The target was a DUF3077 domain-containing protein, or possibly one domain of it: MTTDNGKTPLTPGKTRFYQGEGKDAQPLFCIEPGIPCQHAREQASELMDYVRHLTLVGVMDEDPRMVWAAHYLSALAKALMDDAELGMAH

We started from this 76-residue minibinder: LSEELAEELKEALEELVEKAGKLRRLIKDEDVSDEEFQKAGQEALDAVFEAHIRAAELYGWNEADDPPNPAARANR

Folding the sequences together gives this model.
């Protein structure tokens, strides 16, 4: 028995994200396997706060690059939450 | 009318603030079920998408300029 809490759900490392376009489109990243799901969810929550901030500032400054950056980061947060969900369901 | 679009954007931003804030509160709460956290996460993601669409409408950002931006499609 080597778990710290007796049972620690881990990410399976199956969620890929940020795919390009075209016939050879592949995702650029995949969530690492073996991450404590709670840690992945904590990081996703932090990312969503950054997304909120960048969106608000980007709207205030009429700067679409900030909003596009926020959109990009939200895909990372989604991947973390999705992979953690898989780890907790299995 | 741009006044209506500005109001819709404002509402979308308020929802984004609420949903992202809820997610931050839930991550700190030991009593929150896994299902409740996952639902809050999806709601925050939906609010992000809505806010971004409304901003593009209001400011006339040509995210649909030819050719399409792959980041906008990859999120689906």
């Amino acid at each position: 028995m080597t778990t710290d809490n007796g049972k620690t759900p881990l990410t399976p490392g199956k969620t890929r994200f940020y795919q390009g376009e075209g016939k050879d489109a592949q995702p650029l990243f995949c969530i690492e396997p073996g991450i404590p799901c709670q840690h992945a969810r904590e990081q996703a929550s932090e990312l969503m706060d950054y997304v909120r901030h960048l969106t608000l500032v980007g709207v205030m400054d009429e700067d679409p690059r900030m909003v596009w950056a926020a959109h990009y980061l939200s895909a990372l947060a989604k991947a973390l939450m999705d992979d953690a969900e898989l780890g907790m369901a299995h | 009318l741009s006044e209506e679009l500005a109001e819709e954007l404002k509402e979308a931003l308020e929802e984004l603030v609420e949903k992202a804030g809820k997610l931050r509160r839930l991550i700190k709460d030991e009593d929150v079920s896994d299902e409740e956290f996952q639902k809050a996460g999806q709601e925050a993601l939906d609010a992000v998408f809505e806010a971004h669409i409304r901003a593009a409408e209001l400011y006339g950002w040509n995210e649909a300029d030819d050719p399409p931006n792959p980041a906008a499609r990859a999120n689906r």

The site was largely helical. The binder's first helix lay along the target from R41 to V59, its second reached across to target H71 and M88, and the following loop sat near target P64 and V67. All structures and binding verdicts here came from computation, with nothing measured. Mutations always refer to the binder, and each variant was built on and compared with the best design so far, the reference.

## H52N and Y59F

We begin in the second helix, with H52N and Y59F. H52 rested against target V67 and H71, while Y59 touched target V59 and E62 and hydrogen-bonded to the V59 backbone. The pair was predicted to be damaging. The variant could not be placed reliably, perhaps because phenylalanine lacks the bonding hydroxyl, although the smaller asparagine may also have mattered.

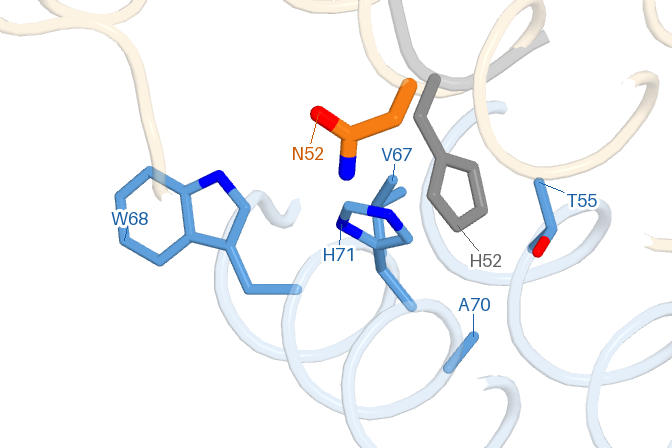
H52N near target T55, V67 and H71, with the old side chain gray, the new one orange and target residues blue. Each close-up shows one of several predicted models, with close polar atoms joined by dashes; some don't hold up in repeat predictions, and the text doesn't count them.

## L13Y and D34E

L13Y replaced a first-helix leucine touching target L56 and V59. D34E lengthened a second-helix aspartate that met target M88 and formed a salt bridge with target R41. Together they were predicted to be damaging. Y13 traded V59 for a hydrogen bond to target R52, and neighboring binder contacts fell away. E34 lost the bridge despite keeping its charge, suggesting that length mattered.

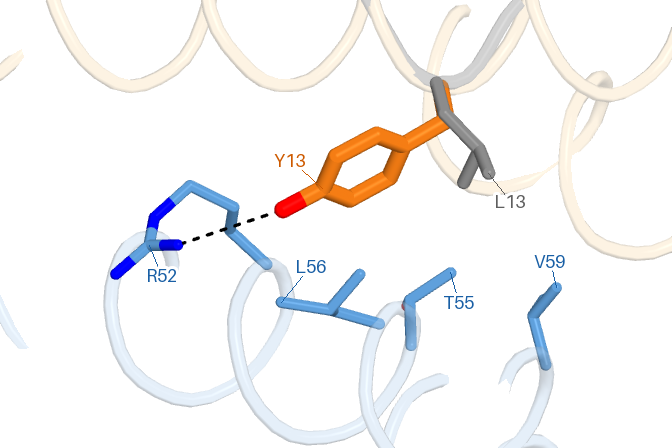
L13Y beside target R52, L56 and V59.

## A44R

A44, in the second helix, only grazed target M48. A44R was predicted to be severely damaging, and no dependable binding arrangement emerged. A long, charged side chain probably had little room against this methionine.

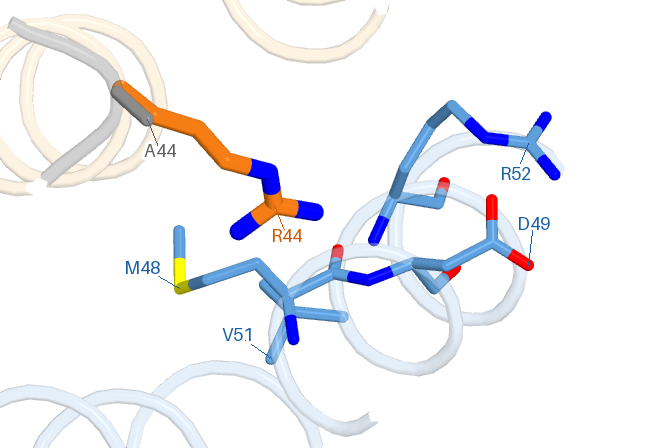
A44R near target M48, V51 and R52, overlaid on the earlier pose.

## D65F

Now we move to the loop, where D65 had no lasting contact with the target. D65F was predicted to be strongly advantageous and became the reference. The phenylalanine settled against target V67 and W68. An aromatic ring can cover such nonpolar surface where a carboxylate prefers water, which likely explains the gain.

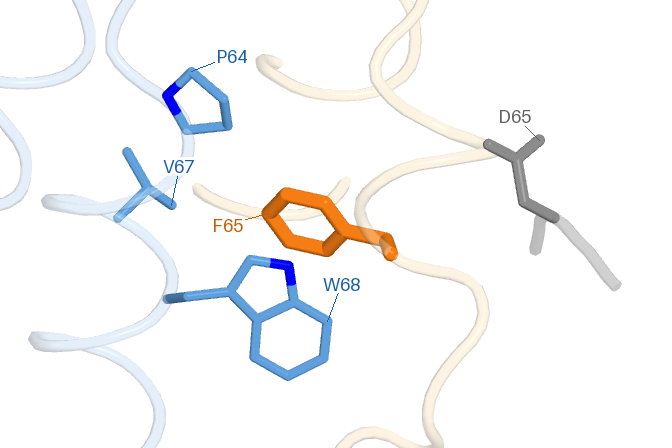
D65F beside target P64, V67 and W68, with the old binder overlaid on the new pose.

## L9F

Would another phenylalanine behave similarly? L9F replaced a first-helix leucine lying against target V59. The prediction was heavily damaging, with no trustworthy placement of the binder. The rigid ring may have been too bulky for the space leucine filled.

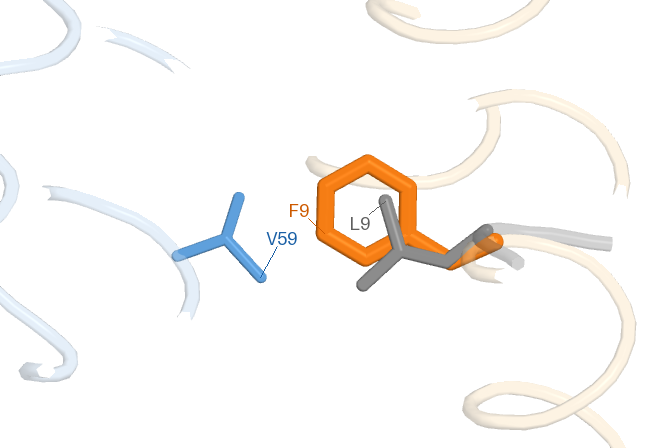
L9F near target V59, overlaid on the earlier pose.

## H52Q and A64W

In the reference, H52 hydrogen-bonded to target T55 and H71 and also touched target V67 and A70. H52Q came with A64W, at a loop alanine that skimmed target P64 and W68. This variant was predicted to be damaging. W64 reached target P64 and R65, but Q52 kept only V67 and H71. Losing the link to T55 may have outweighed the tryptophan's contacts.

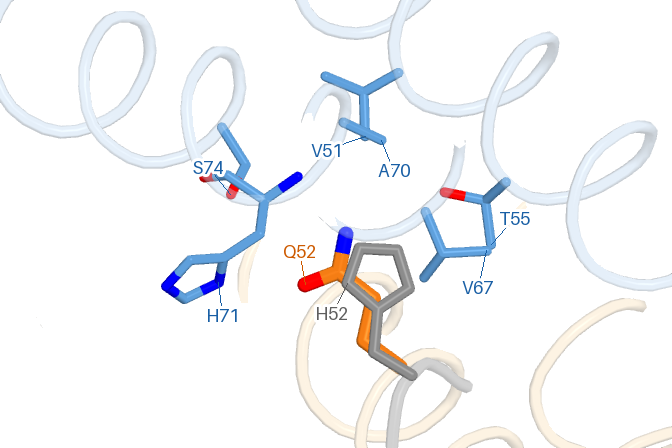
H52Q among target T55, V67, A70 and H71.

## L13M and A51M

Next came two methionines: L13M, at the leucine touching target L56 and V59, and A51M, at a second-helix alanine brushing target T55. They were predicted to be very damaging. M13 retained only L56, while M51 pressed against T55 and V59. Binder H52 lost target T55 and A70, so M51 may have crowded its neighbor. New hydrogen bonds from binder Q38 did not compensate.

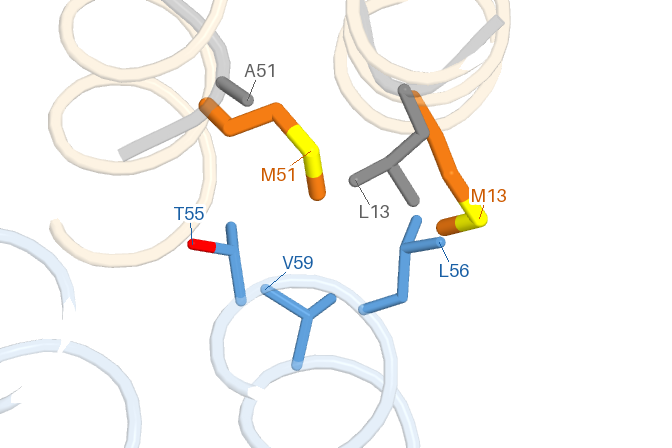
L13M and A51M beside target T55, L56 and V59.

## L13P

L13P changed that same leucine alone, beside target L56 and V59. Here the prediction was sharply damaging. Proline still touched L56, but it cannot donate a backbone hydrogen bond and probably distorted the first helix.

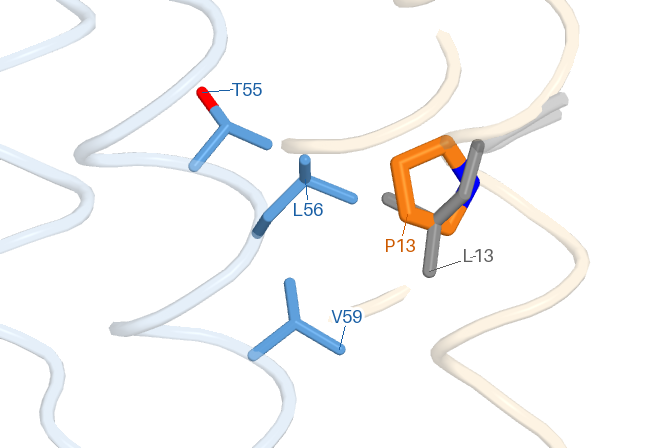
L13P near target T55, L56 and V59.

## N62D and P67T

Back in the loop, N62D altered a residue with no consistent target contact, and P67T replaced a proline resting on target W68. The combination was predicted to be advantageous, and both mutations joined the reference. D62 remained unengaged, T67 only skimmed target H71, and binder F37 lost target M81. The contacts did not explain the gain, though a change in loop shape might.

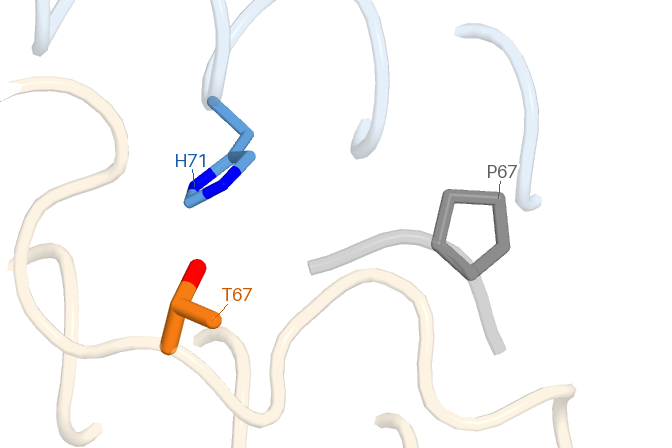
P67T near target H71, with the old binder overlaid on the new pose.

## Y59P and F65I

Y59P removed the tyrosine bonded to the target's V59 backbone, and F65I replaced the ring then touching target V67, W68 and H71. The result was predicted to be severely damaging. The binder adopted a different pose, with the P59 backbone bonded to target R41 and I65 disengaged. Removing both aromatic groups probably released this end of the interface.

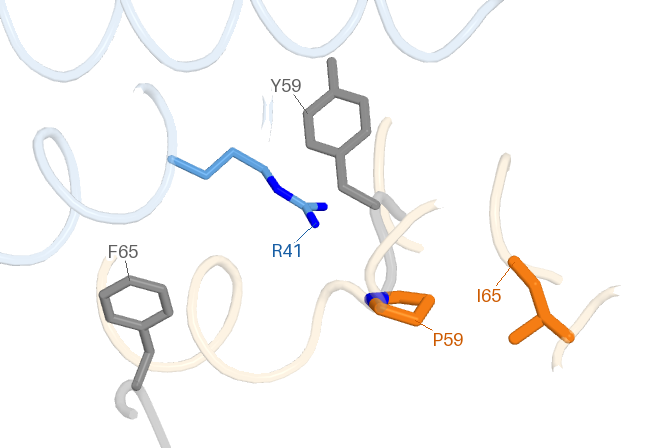
Y59P and F65I with target R41, the old binder overlaid on the new pose.

## L16S and I27T

Two first-helix residues became polar in L16S and I27T. L16 had lain against target R52 and T55, and I27 against target R41, E42 and S45. These mutations were predicted to be highly damaging. S16 lost its hold on the target. T27 gave up R41 but hydrogen-bonded to S45 and, through its backbone, to target Q38. Those bonds apparently could not replace the lost nonpolar packing.

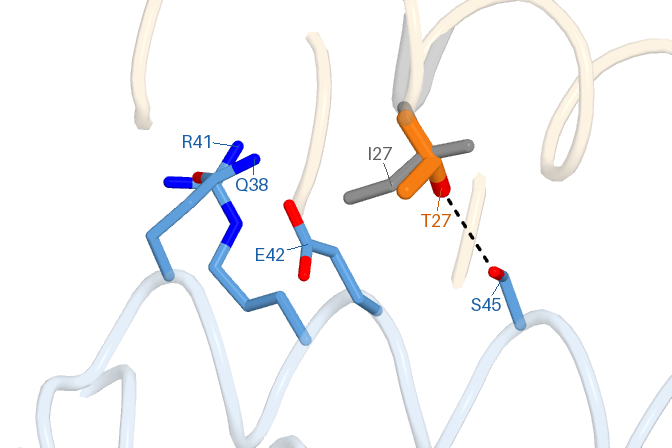
I27T among target Q38, R41, E42 and S45.

## I27V and D66G

I27V trimmed the isoleucine beside target R41, E42 and S45, while D66G changed a loop aspartate without a regular partner. This pair was predicted to be advantageous and was carried forward. V27 kept those neighbors and added a backbone hydrogen bond to target Q38, and binder F37 regained target M81. G66 remained unengaged. A closer fit at 27 or a freer loop could have been responsible.

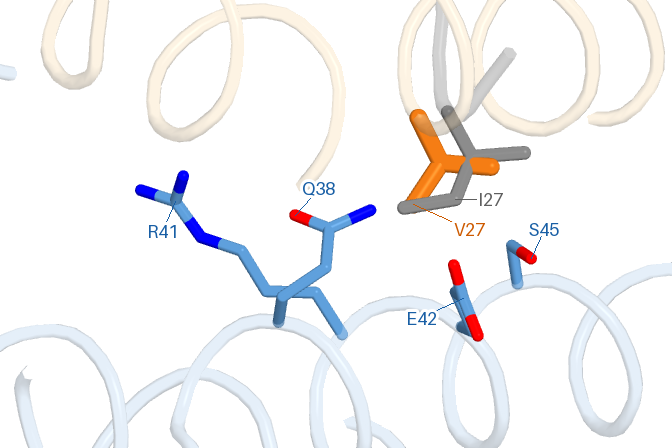
I27V among target Q38, R41, E42 and S45.

## Y59P and F65I again

Y59P and F65I returned on the updated reference, where Y59 still met target V59 and E62, and F65 met target V67 and W68. Once more they were predicted to be very damaging. This time the binder's position was unresolved, again consistent with losing aromatic anchors, although proline could also have disturbed the helix.

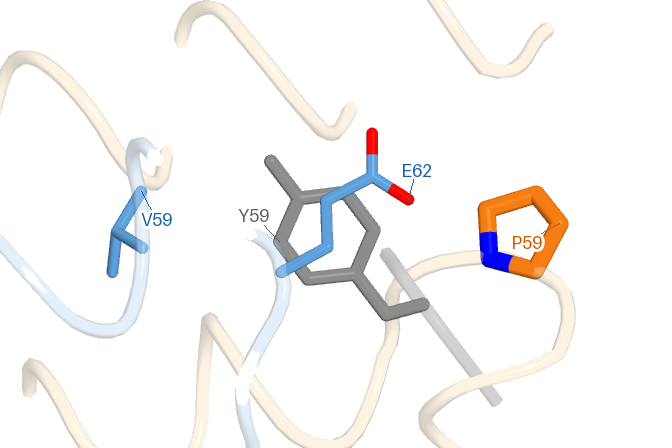
Y59P near target V59 and E62, overlaid on the earlier pose.

## L9T and L23V

L9T and L23V shortened two first-helix leucines, the former touching target V59 and the latter target S45 and M48. A strongly damaging effect was predicted. T9 hardly reached V59, and V23 lost M48, although contacts appeared elsewhere. Both replacements branch near the backbone, so they probably offered less reach and less helix stability.

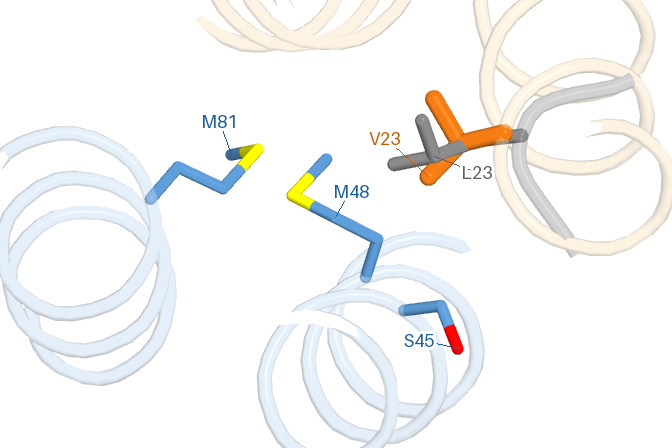
L23V near target S45, M48 and M81.

## F37L and A51T

In the second helix, F37L replaced a ring spanning target R41 and M81, and A51T enlarged the alanine just reaching target T55. The variant was predicted to be badly damaging. T51 met T55 more fully, but L37 lost M81, as did binder L45, and binder V17 left target L56. Uncovering M81 or crowding T55 may have loosened the fit.

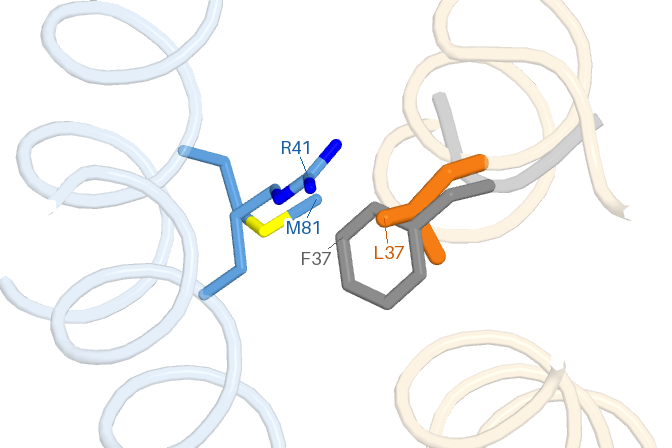
F37L beside target R41 and M81.

## D34Q

D34Q alone replaced the aspartate that paired with target R41 and touched target M88. It was predicted to be severely damaging. Neutral Q34 kept M88, but the salt bridge vanished and the binder shifted. Since glutamate had also missed the bridge, this position seemed to need both negative charge and short reach.

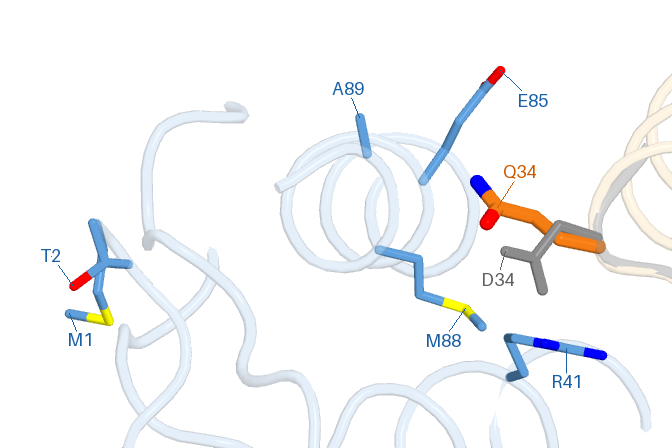
D34Q near target R41, E85 and M88.

## L16A and A44I

L16A shrank the leucine against target R52 and T55, while A44I enlarged the alanine at the edge of target M48. The exchange was predicted to be heavily damaging. A16 scarcely reached R52, I44 engaged M48, and binder L45 lost target M81. This echoed the earlier variants that shrank 16 or enlarged 44, though either mutation could have dominated.

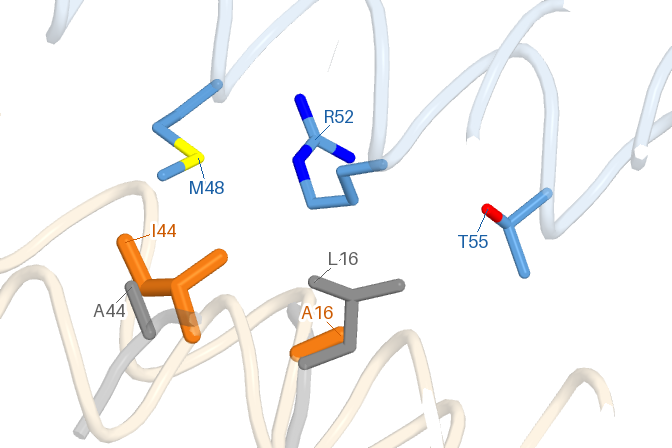
L16A and A44I near target M48, R52 and T55.

## L13Y and A20V

L13Y again replaced the leucine touching target L56 and V59, now with A20V at a first-helix alanine against target R52. The pair was predicted to be tolerated, with essentially no change, so the reference stayed. Y13 hydrogen-bonded to R52 and kept L56, while V20 met target M48 and D49. New contacts perhaps balanced lost ones. This also cast suspicion on D34E in the earlier pairing, though the backgrounds differed.

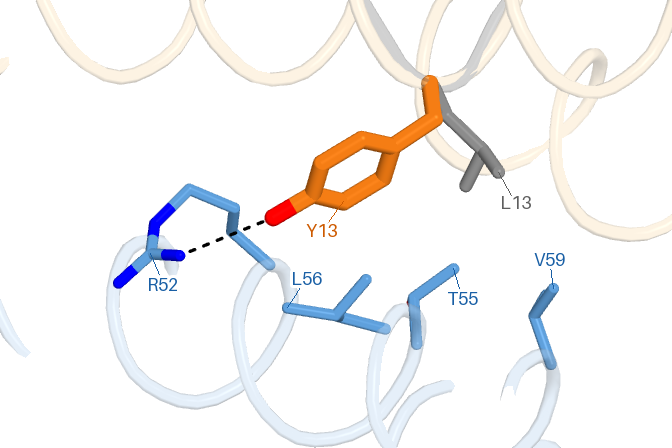
L13Y beside target R52, T55, L56 and V59.

## What the target wants

The best design carried I27V, N62D, D65F, D66G and P67T, and was predicted to be strongly advantageous over the start, with a confidently modelled interface: LSEELAEELKEALEELVEKAGKLRRLVKDEDVSDEEFQKAGQEALDAVFEAHIRAAELYGWDEAFGTPNPAARANR

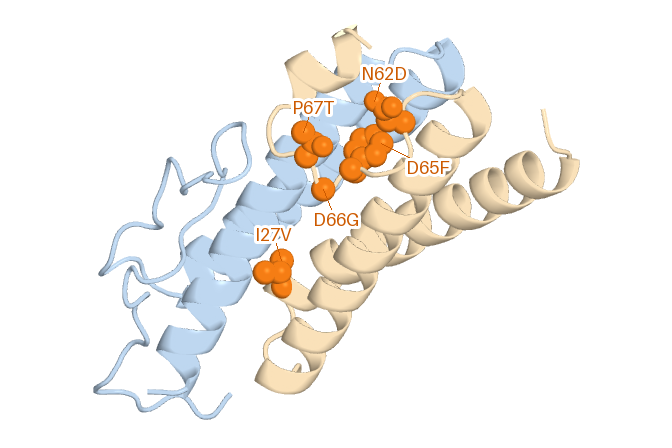
The final complex, with the target pale blue, the binder pale orange and side chains differing from the start as orange spheres.

So what should we take away? The predictions favored an extended nonpolar interface supported by well-placed polar groups. The clearest individual lessons were an aromatic ring at binder 65, covering target V67 and W68, and aspartate at 34, pairing with target R41.

Along the binder's first helix, they favored leucines at 9, 16 and 23, facing target V59, T55 and M48 respectively, and a compact nonpolar residue at 27. Position 13 took leucine or, alongside A20V, tyrosine. In the second helix, they favored F37 against target M81, H52 bonded to target T55, and Y59 bonded to the target backbone, although this evidence came from paired mutations. Binder L45 and W61 added packing, and R24 and K28 paired with target D49 and E42, but none was varied.

The predictions argued against proline in these helices, shrinking the contacting leucines, phenylalanine at 9, and enlarging the alanines at 44 and 51. Added contacts often failed to help, and the most direct gain came from giving an unengaged loop position a nonpolar side chain suited to the surface beside it.